Client: The target is single-stranded DNA-binding protein from a Chloroflexota bacterium.

Target sequence: MKRHNRVILDGLIQSVRTEVRRVGGEAVPAVHFQIATDAVEKGGVHPAVAYGRLAAEIVIFGEAAAEHNVPVEVTLDGWLRTVWREEAPASTVVAERVVFHLPSEVRAAAVARLSALLNGEGGSHATG

Starting binder: MSIIEAMEEALKLFVRAFDFFDPDDLDDFKKYLKKAAKKMKKDFTKFFKELGKGASREEFKESLERYYERHGLDGSELFIDTFLVQYDERQ

Co-folded model of the target and the binder:
């Protein structure tokens, strides 16, 4: 019998930190963030991570949302990963699918940011 | 109330996403994005030639969405939206 490990969260993305990690010798972007499903004092803020294109989506949608003063509301589907550390184990939700609930103007801004990056234009992206 | 307060706090905490990139990681991130987008564009060029001679915007969008479903669950919303803009520009 296979064992289930699935997490589904509806919340707001916050406290984003980015890096590039090597996975199987290939450099892959990683985004560490928190997803807030409730107030922190109720234990409703959860650490999470996303990789690859999903990480890139979080960064680009998130920057467009921040520019428009719109919080990043999502439905996140993933699994719970626990890493054993010196002091104590730490659990993180690994995102596998994220649905972004963003206004059309924010989505258009994100598309413009990605399009400019793909065309090599440096103006609106952190090219330097 | 708590939902509105959480939204405002999440926004304040999100604002500095790119400020936390190591400069070398940011460059690698941009290169990754370009590579991923080029791969998707290349893969869809074949579909577009087969469908685009008569395909409606809705048919093109559905083809992109089926490609996403067929090749995984990782971040395609933004790329699909971007390709739809490119489709609209070719009309």
């Amino acid at each position: 019998m296979k064992r289930h490990n699935r997490v589904i969260l509806d919340g707001l993305i916050q406290s984003v930190r980015t890096e590039v990690r090597r996975v199987g010798g290939e450099a892959v972007p990683a985004v560490h963030f928190q997803i807030a499903t409730d107030a922190v004092e109720k234990g409703g803020v959860h650490p999470a991570v996303a990789y690859g294109r999903l990480a890139a989506e979080i960064v680009i949608f998130g920057e467009a949302a921040a520019e428009h003063n719109v919080p990043v509301e999502v439905t996140l589907d993933g699994w719970l990963r626990t890493v054993w550390r010196e002091e104590a184990p730490a659990s993180t939700v690994v995102a596998e699918r994220v649905v972004f609930h963003l206004p059309s103007e924010v989505r258009a801004a994100a598309v413009a940011r990605l399009s400019a990056l793909l065309n090599g234009e440096g103006g609106s992206h952190a090219t330097g | 109330m708590s939902i509105i307060e959480a939204m405002e706090e999440a926004l304040k905490l999100f604002v500095r996403a790119f400020d936390f990139f190591d400069p070398d990681d940011l460059d690698d991130f941009k290169k990754y994005l370009k590579k991923a987008a080029k791969k998707m564009k290349k893969d869809f060029t074949k579909f577009f030639k087969e469908l685009g001679k008569g395909a409606s915007r809705e048919e093109f969008k559905e083809s992109l969405e089926r490609y996403y479903e067929r090749h995984g669950l990782d971040g395609s919303e933004l790329f699909i939206d971007t390709f739809l803009v490119q489709y609209d520009e070719r009309q």

Consultant: All structures and binding outcomes here are computed predictions, not laboratory measurements.

Client: What does changing the binder's Phe79 to Ser do?

Consultant: Predicted binding is about the same, and the starting design remains the current lead. Phe79, in helix 4, lies against target Arg53 and Leu114. The variant cannot be placed reliably, so whether that ring is dispensable stays uncertain.

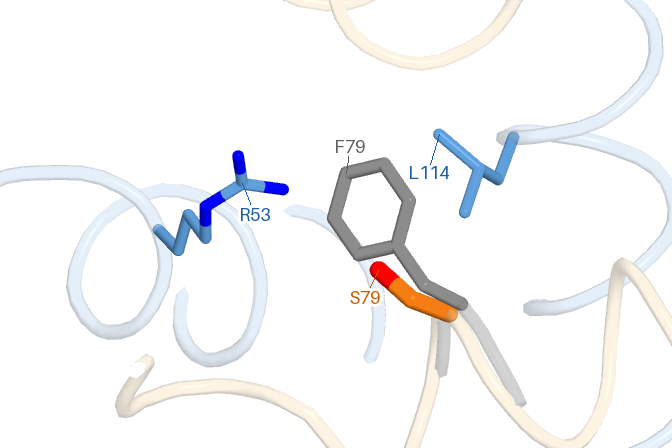
Phe79 to Ser beside target Arg53 and Leu114, with the old side chain gray, the new orange and target residues blue. In every panel, a dashed line is a polar contact in that particular model; the text follows the consensus of the predictions, so the two can differ.

Client: And Phe14 to Tyr, Glu77 to Lys and Phe79 to Leu?

Consultant: Predicted affinity is lower, so they are dropped. Phe14, in helix 1, meets target Ile13, Val16 and Val72, while Glu77, in helix 4, forms a salt bridge with target Arg107. A buried hydroxyl or reversed charge could hurt, but the new arrangement is uncertain.

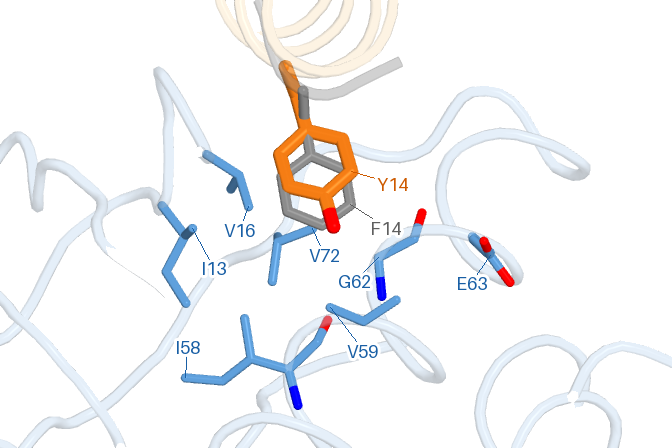
Phe14 to Tyr among target Ile13, Val16, Gly62 and Val72.

Client: What about Phe29 to Met, Gly75 to Arg, Phe79 to Leu and Val85 to Tyr?

Consultant: This round is predicted to weaken binding, and the lead stands. Phe29, in helix 2, covers target Pro29, Ala56 and Val59. Flexible methionine may fill that nonpolar patch less well, though no dependable structure shows it.

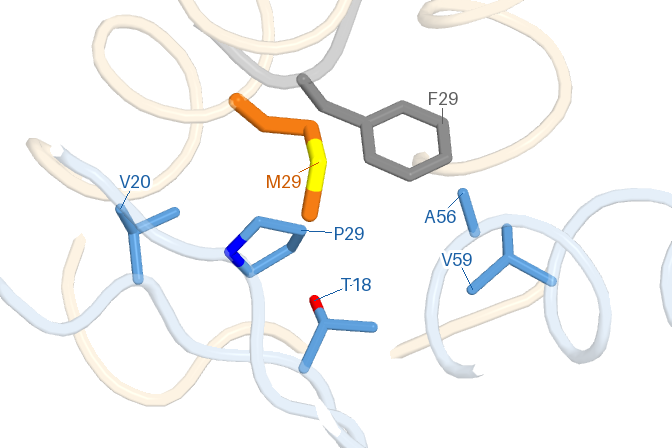
Phe29 to Met near target Pro29, Ala56 and Val59.

Client: How do Ala17 to Tyr, Leu73 to Ile and Ser76 to Thr fare?

Consultant: Predicted binding is greatly improved, making this the current lead. In helix 1, Ala17 touches target Val16, whereas Tyr17 rests on target Ser15. Loop residue 73 only grazes the target either way, and Thr76 loses a backbone hydrogen bond to target Glu57. Tyrosine may cover more surface, but no replacement can be credited alone.

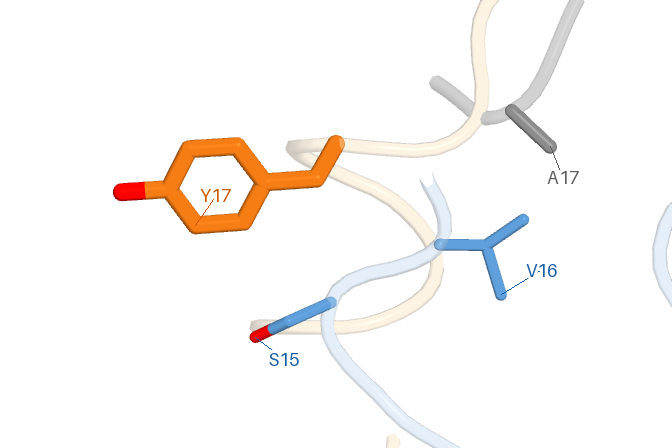
Ala17 to Tyr by target Ser15 and Val16, with the old binder overlaid on the new pose.

Client: What follows from Tyr32 to Trp, Gly75 to Arg and Glu77 to Asp?

Consultant: Predicted affinity is much lower, so the lead holds. The binder shifts, and Trp32, in helix 2, lacks tyrosine's hydrogen bond to the backbone of target Arg53. The shorter Asp77 loses the salt bridge to target Arg107, and Arg75 approaches target Arg97, where like charges may repel.

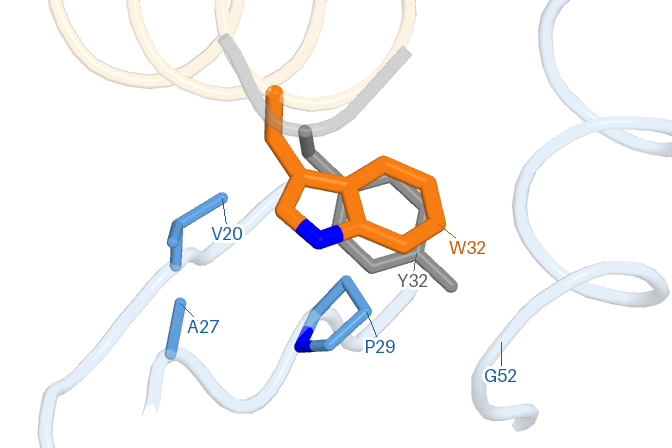
Tyr32 to Trp by target Pro29 and Gly52, with the old binder overlaid on the new pose.

Client: And Phe21 to Ile alone?

Consultant: It is predicted to weaken binding and is not kept. This loop phenylalanine spans target Thr18, Glu19, Val20 and Val59, while isoleucine merely brushes Thr18. The site apparently needs the ring's reach as well as its hydrophobicity.

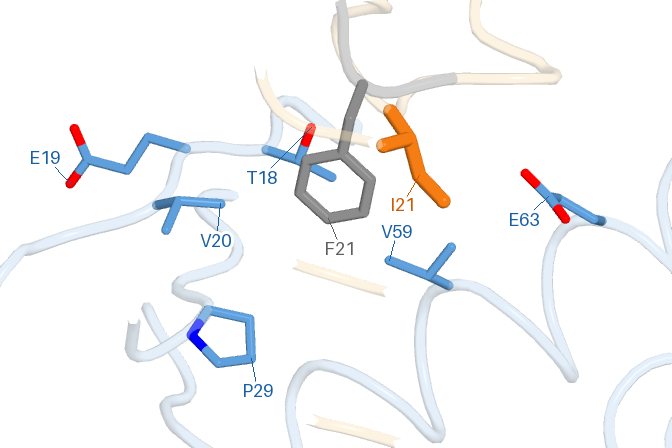
Phe21 to Ile near target Thr18, Glu19, Val20 and Val59.

Client: What of Ile3 to Arg, Thr76 to His and Gln86 to Leu?

Consultant: Predicted binding is sharply reduced, leaving the lead in place. Ile3 has no stable target contact and Thr76 very little. Leucine cannot reproduce Gln86's hydrogen bond to target Ser115, a possible cost, though the variant's placement is unreliable.

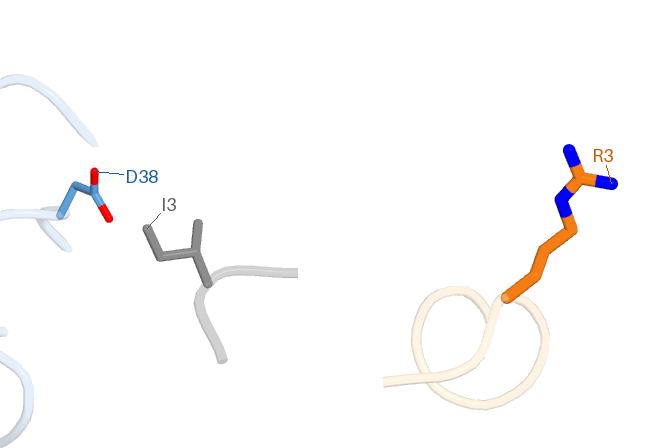
Ile3 to Arg with target Asp38, the variant overlaid on the earlier pose.

Client: Suppose we take Met7 to Phe, Leu11 to Ile, Lys38 to Leu and Glu77 to Ala?

Consultant: Predicted affinity falls steeply, and none is retained. In helix 1, Met7 touches target Leu12, and Leu11 meets target Asn69 and Val70. Reshaping them could spoil the fit, and Ala77 cannot form a salt bridge, but no trustworthy structure settles the cause.

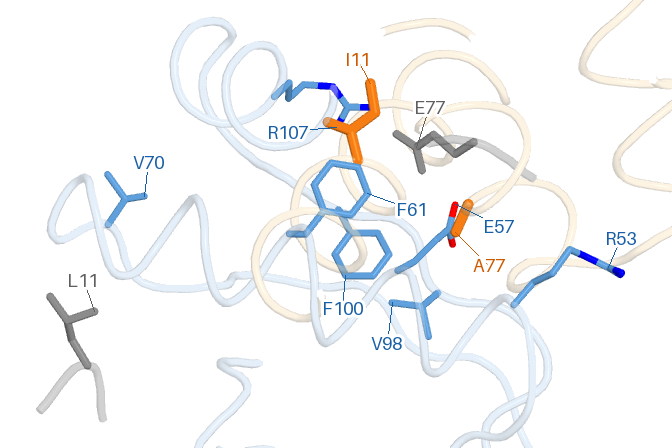
Glu77 to Ala and Leu11 to Ile with target Glu57, Val70 and Arg107, overlaid on the earlier pose.

Client: How about Leu13 to Arg, Asp25 to Glu, Ala37 to Val and Phe47 to Leu?

Consultant: Together they are predicted to strengthen binding, giving a new current lead. Binder residues 13, 25 and 37 keep their respective target partners, Gln14, Val20 and Leu118, perhaps fitting better with larger side chains; residue 47 has no steady partner. Elsewhere, binder Asp74 pairs with target Arg97, and binder Glu77 gains a hydrogen bond to the backbone of target Phe100.

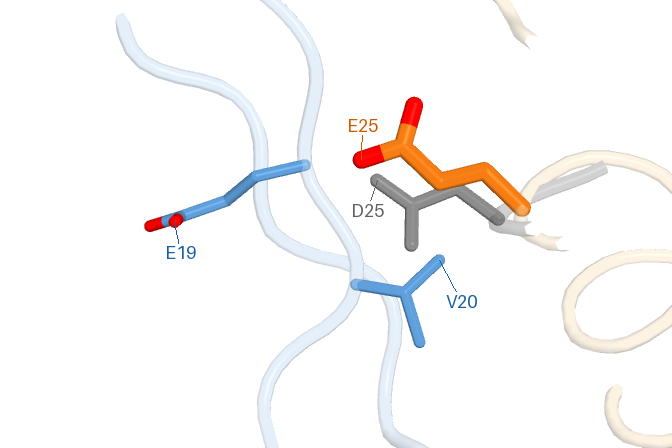
Asp25 to Glu beside target Glu19 and Val20.

Client: And Phe21 to Met, Glu25 to Asn and Ala55 to Val?

Consultant: Predicted binding is reduced, so they are set aside. Met21 keeps target Thr18 but loses Val59, again suggesting that the ring matters. Asn25 still meets target Val20, and loop residue 55 makes no lasting contact.

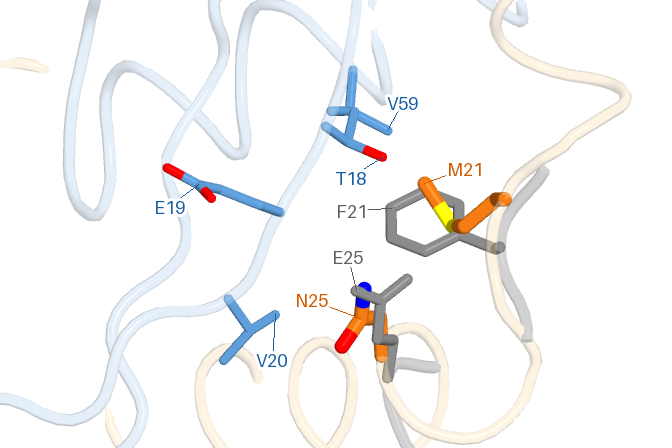
Phe21 to Met and Glu25 to Asn near target Thr18, Val20 and Val59.

Client: What comes of Leu26 to Ile, Phe29 to Tyr, Glu77 to Val and Asp81 to Gln?

Consultant: Predicted affinity is far lower, and the lead stays. Both acids that pair with target Arg107 disappear, and Tyr29 brings a hydroxyl to a nonpolar patch. Either could hurt, although how this variant sits is unclear.

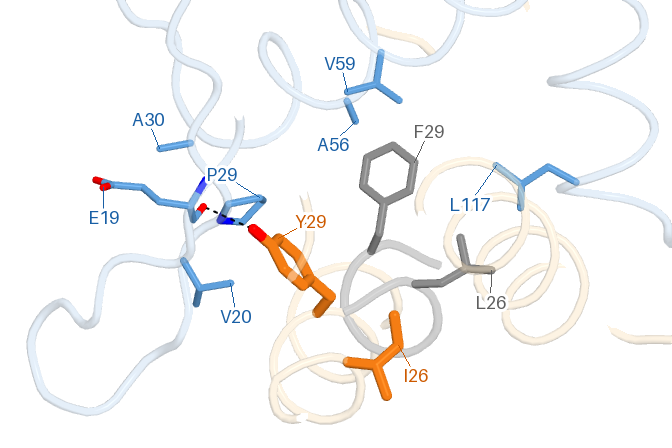
Phe29 to Tyr and Leu26 to Ile with target Pro29, Ala56, Val59 and Leu117.

Client: What does Thr76 to His do by itself?

Consultant: It lowers predicted affinity, so threonine stays. Both residues only skim target Glu57 from helix 4. Binder Lys30 loses its contact with target Leu117, but the local contacts offer no explanation.

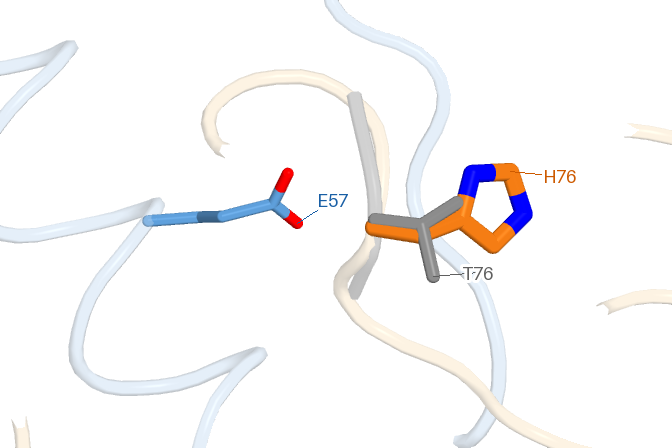
Thr76 to His beside target Glu57.

Client: And Arg13 to Ile, Phe18 to Leu, Glu77 to Leu and Val85 to Ala?

Consultant: This round is predicted to weaken binding greatly and is discarded. Phe18, in helix 1, lies against target Val59 and Glu63. Leucine offers less surface there, and at position 77 no charge for target Arg107. These explanations are tentative, since the variant has no reliable placement.

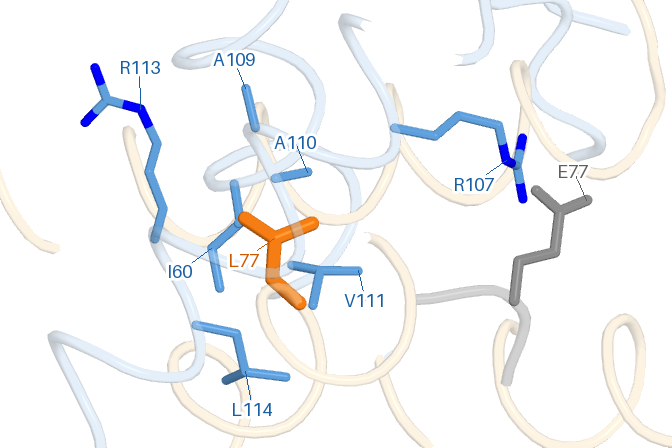
Glu77 to Leu with target Arg107, Ala110 and Leu114, overlaid on the earlier pose.

Client: What happens with Thr45 to Asp?

Consultant: Predicted affinity is higher, and this becomes the current lead. Neither residue steadily touches the target from this helix 2 position, so the effect is presumably indirect. Binder Met7 gains contact with target Leu12, and binder Asp74 switches its salt bridge from target Arg97 to Arg53; the contacts do not reveal why.

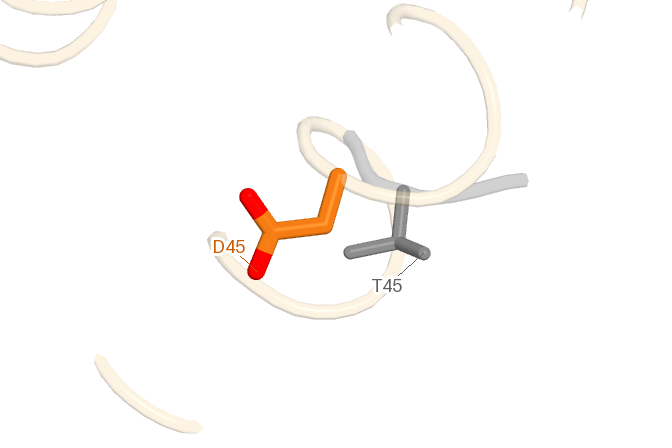
Thr45 to Asp, with no target residue close enough to draw.

Client: And Ile3 to Lys?

Consultant: Predicted binding is essentially unchanged, and the lead keeps Ile3. Neither side chain engages the target from this spot in helix 1, which may explain the tolerance.

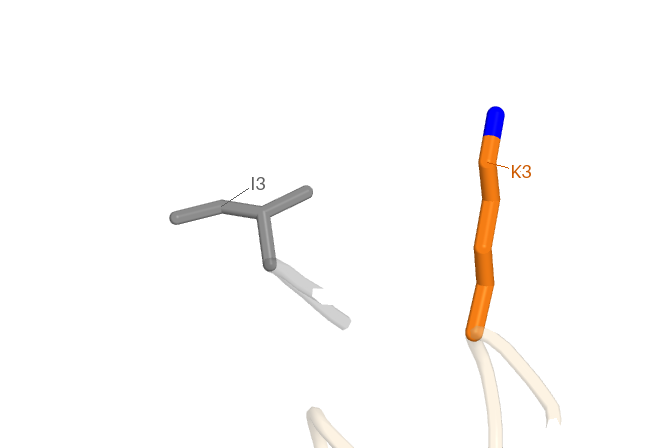
Ile3 to Lys, with the old binder overlaid on the new pose and no target residue nearby.

Client: How does Tyr32 to Phe compare?

Consultant: Predicted affinity is similar, so tyrosine stays. Phenylalanine preserves the contacts with target Pro29, Gly52 and Arg53 but loses the hydrogen bond to that arginine's backbone. The ring's fit therefore seems more important than the hydroxyl.

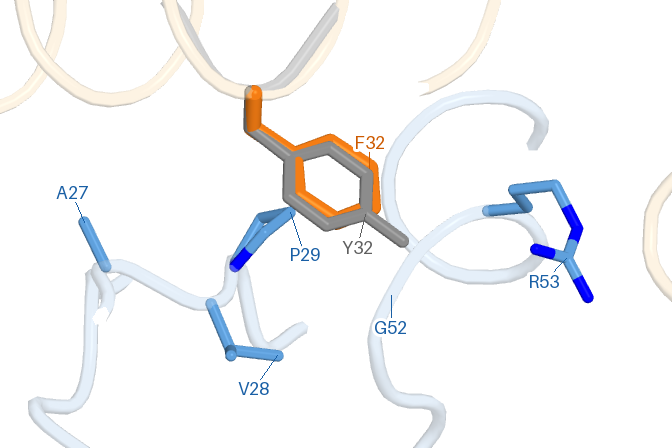
Tyr32 to Phe against target Pro29, Gly52 and Arg53.

Client: What about Tyr17 to Phe, Asp28 to Asn, Phe29 to Val and Leu78 to Met?

Consultant: Predicted binding is much reduced, and none is adopted. Asn28 loses the salt bridge to target Arg22, Val29 no longer reaches target Pro29 or Ile60, and Met78 gives up target Ala110 and Val111. The binder shifts, with Phe17 taking over target Val16 and Gly62 from binder Phe14. Any of these may contribute.

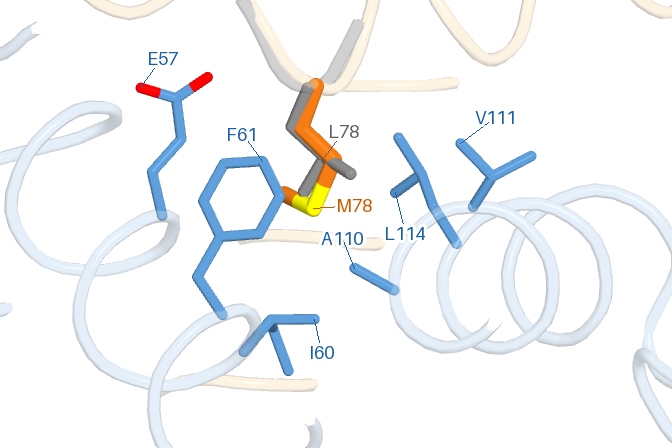
Leu78 to Met among target Glu57, Ile60, Phe61, Ala110, Val111 and Leu114.

Client: Which design is best overall?

Consultant: The lead formed by Thr45 to Asp, with far higher predicted affinity than the start. It also carries Leu13 to Arg, Ala17 to Tyr, Asp25 to Glu, Ala37 to Val, Phe47 to Leu, Leu73 to Ile and Ser76 to Thr.

Final binder: MSIIEAMEEALKRFVRYFDFFDPDELDDFKKYLKKAVKKMKKDFDKLFKELGKGASREEFKESLERYYERHGIDGTELFIDTFLVQYDERQ

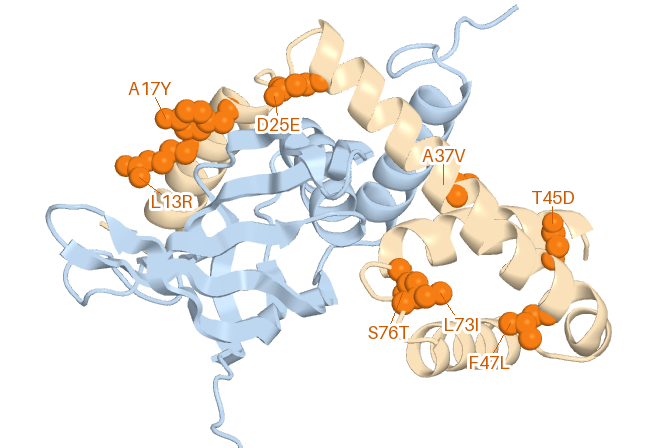
The final complex, with the target pale blue, the binder pale orange and side chains differing from the start as orange spheres.

Client: So what does this target want from a binder?

Consultant: The predictions favor a broad hydrophobic face. Binder Phe14, Phe18, Phe21 and Phe29 cover the region around target Val16, Val20 and Val59, while binder Leu33 and Leu78 meet target Ile60 and Leu114. Binder position 32 accepts tyrosine or phenylalanine, and Tyr17 belongs to the round with the largest gain. Acids complete the modelled interface: binder Asp28 pairs with target Arg22, Asp74 with target Arg53, and Glu77 and Asp81 with target Arg107. Away from it, binder Asp45 is favored.

The predictions argue against removing the ring at binder position 21 or putting histidine at 76. Every round replacing Phe29 or Glu77 also lowers predicted affinity, so both are best kept, although neither is ever changed alone.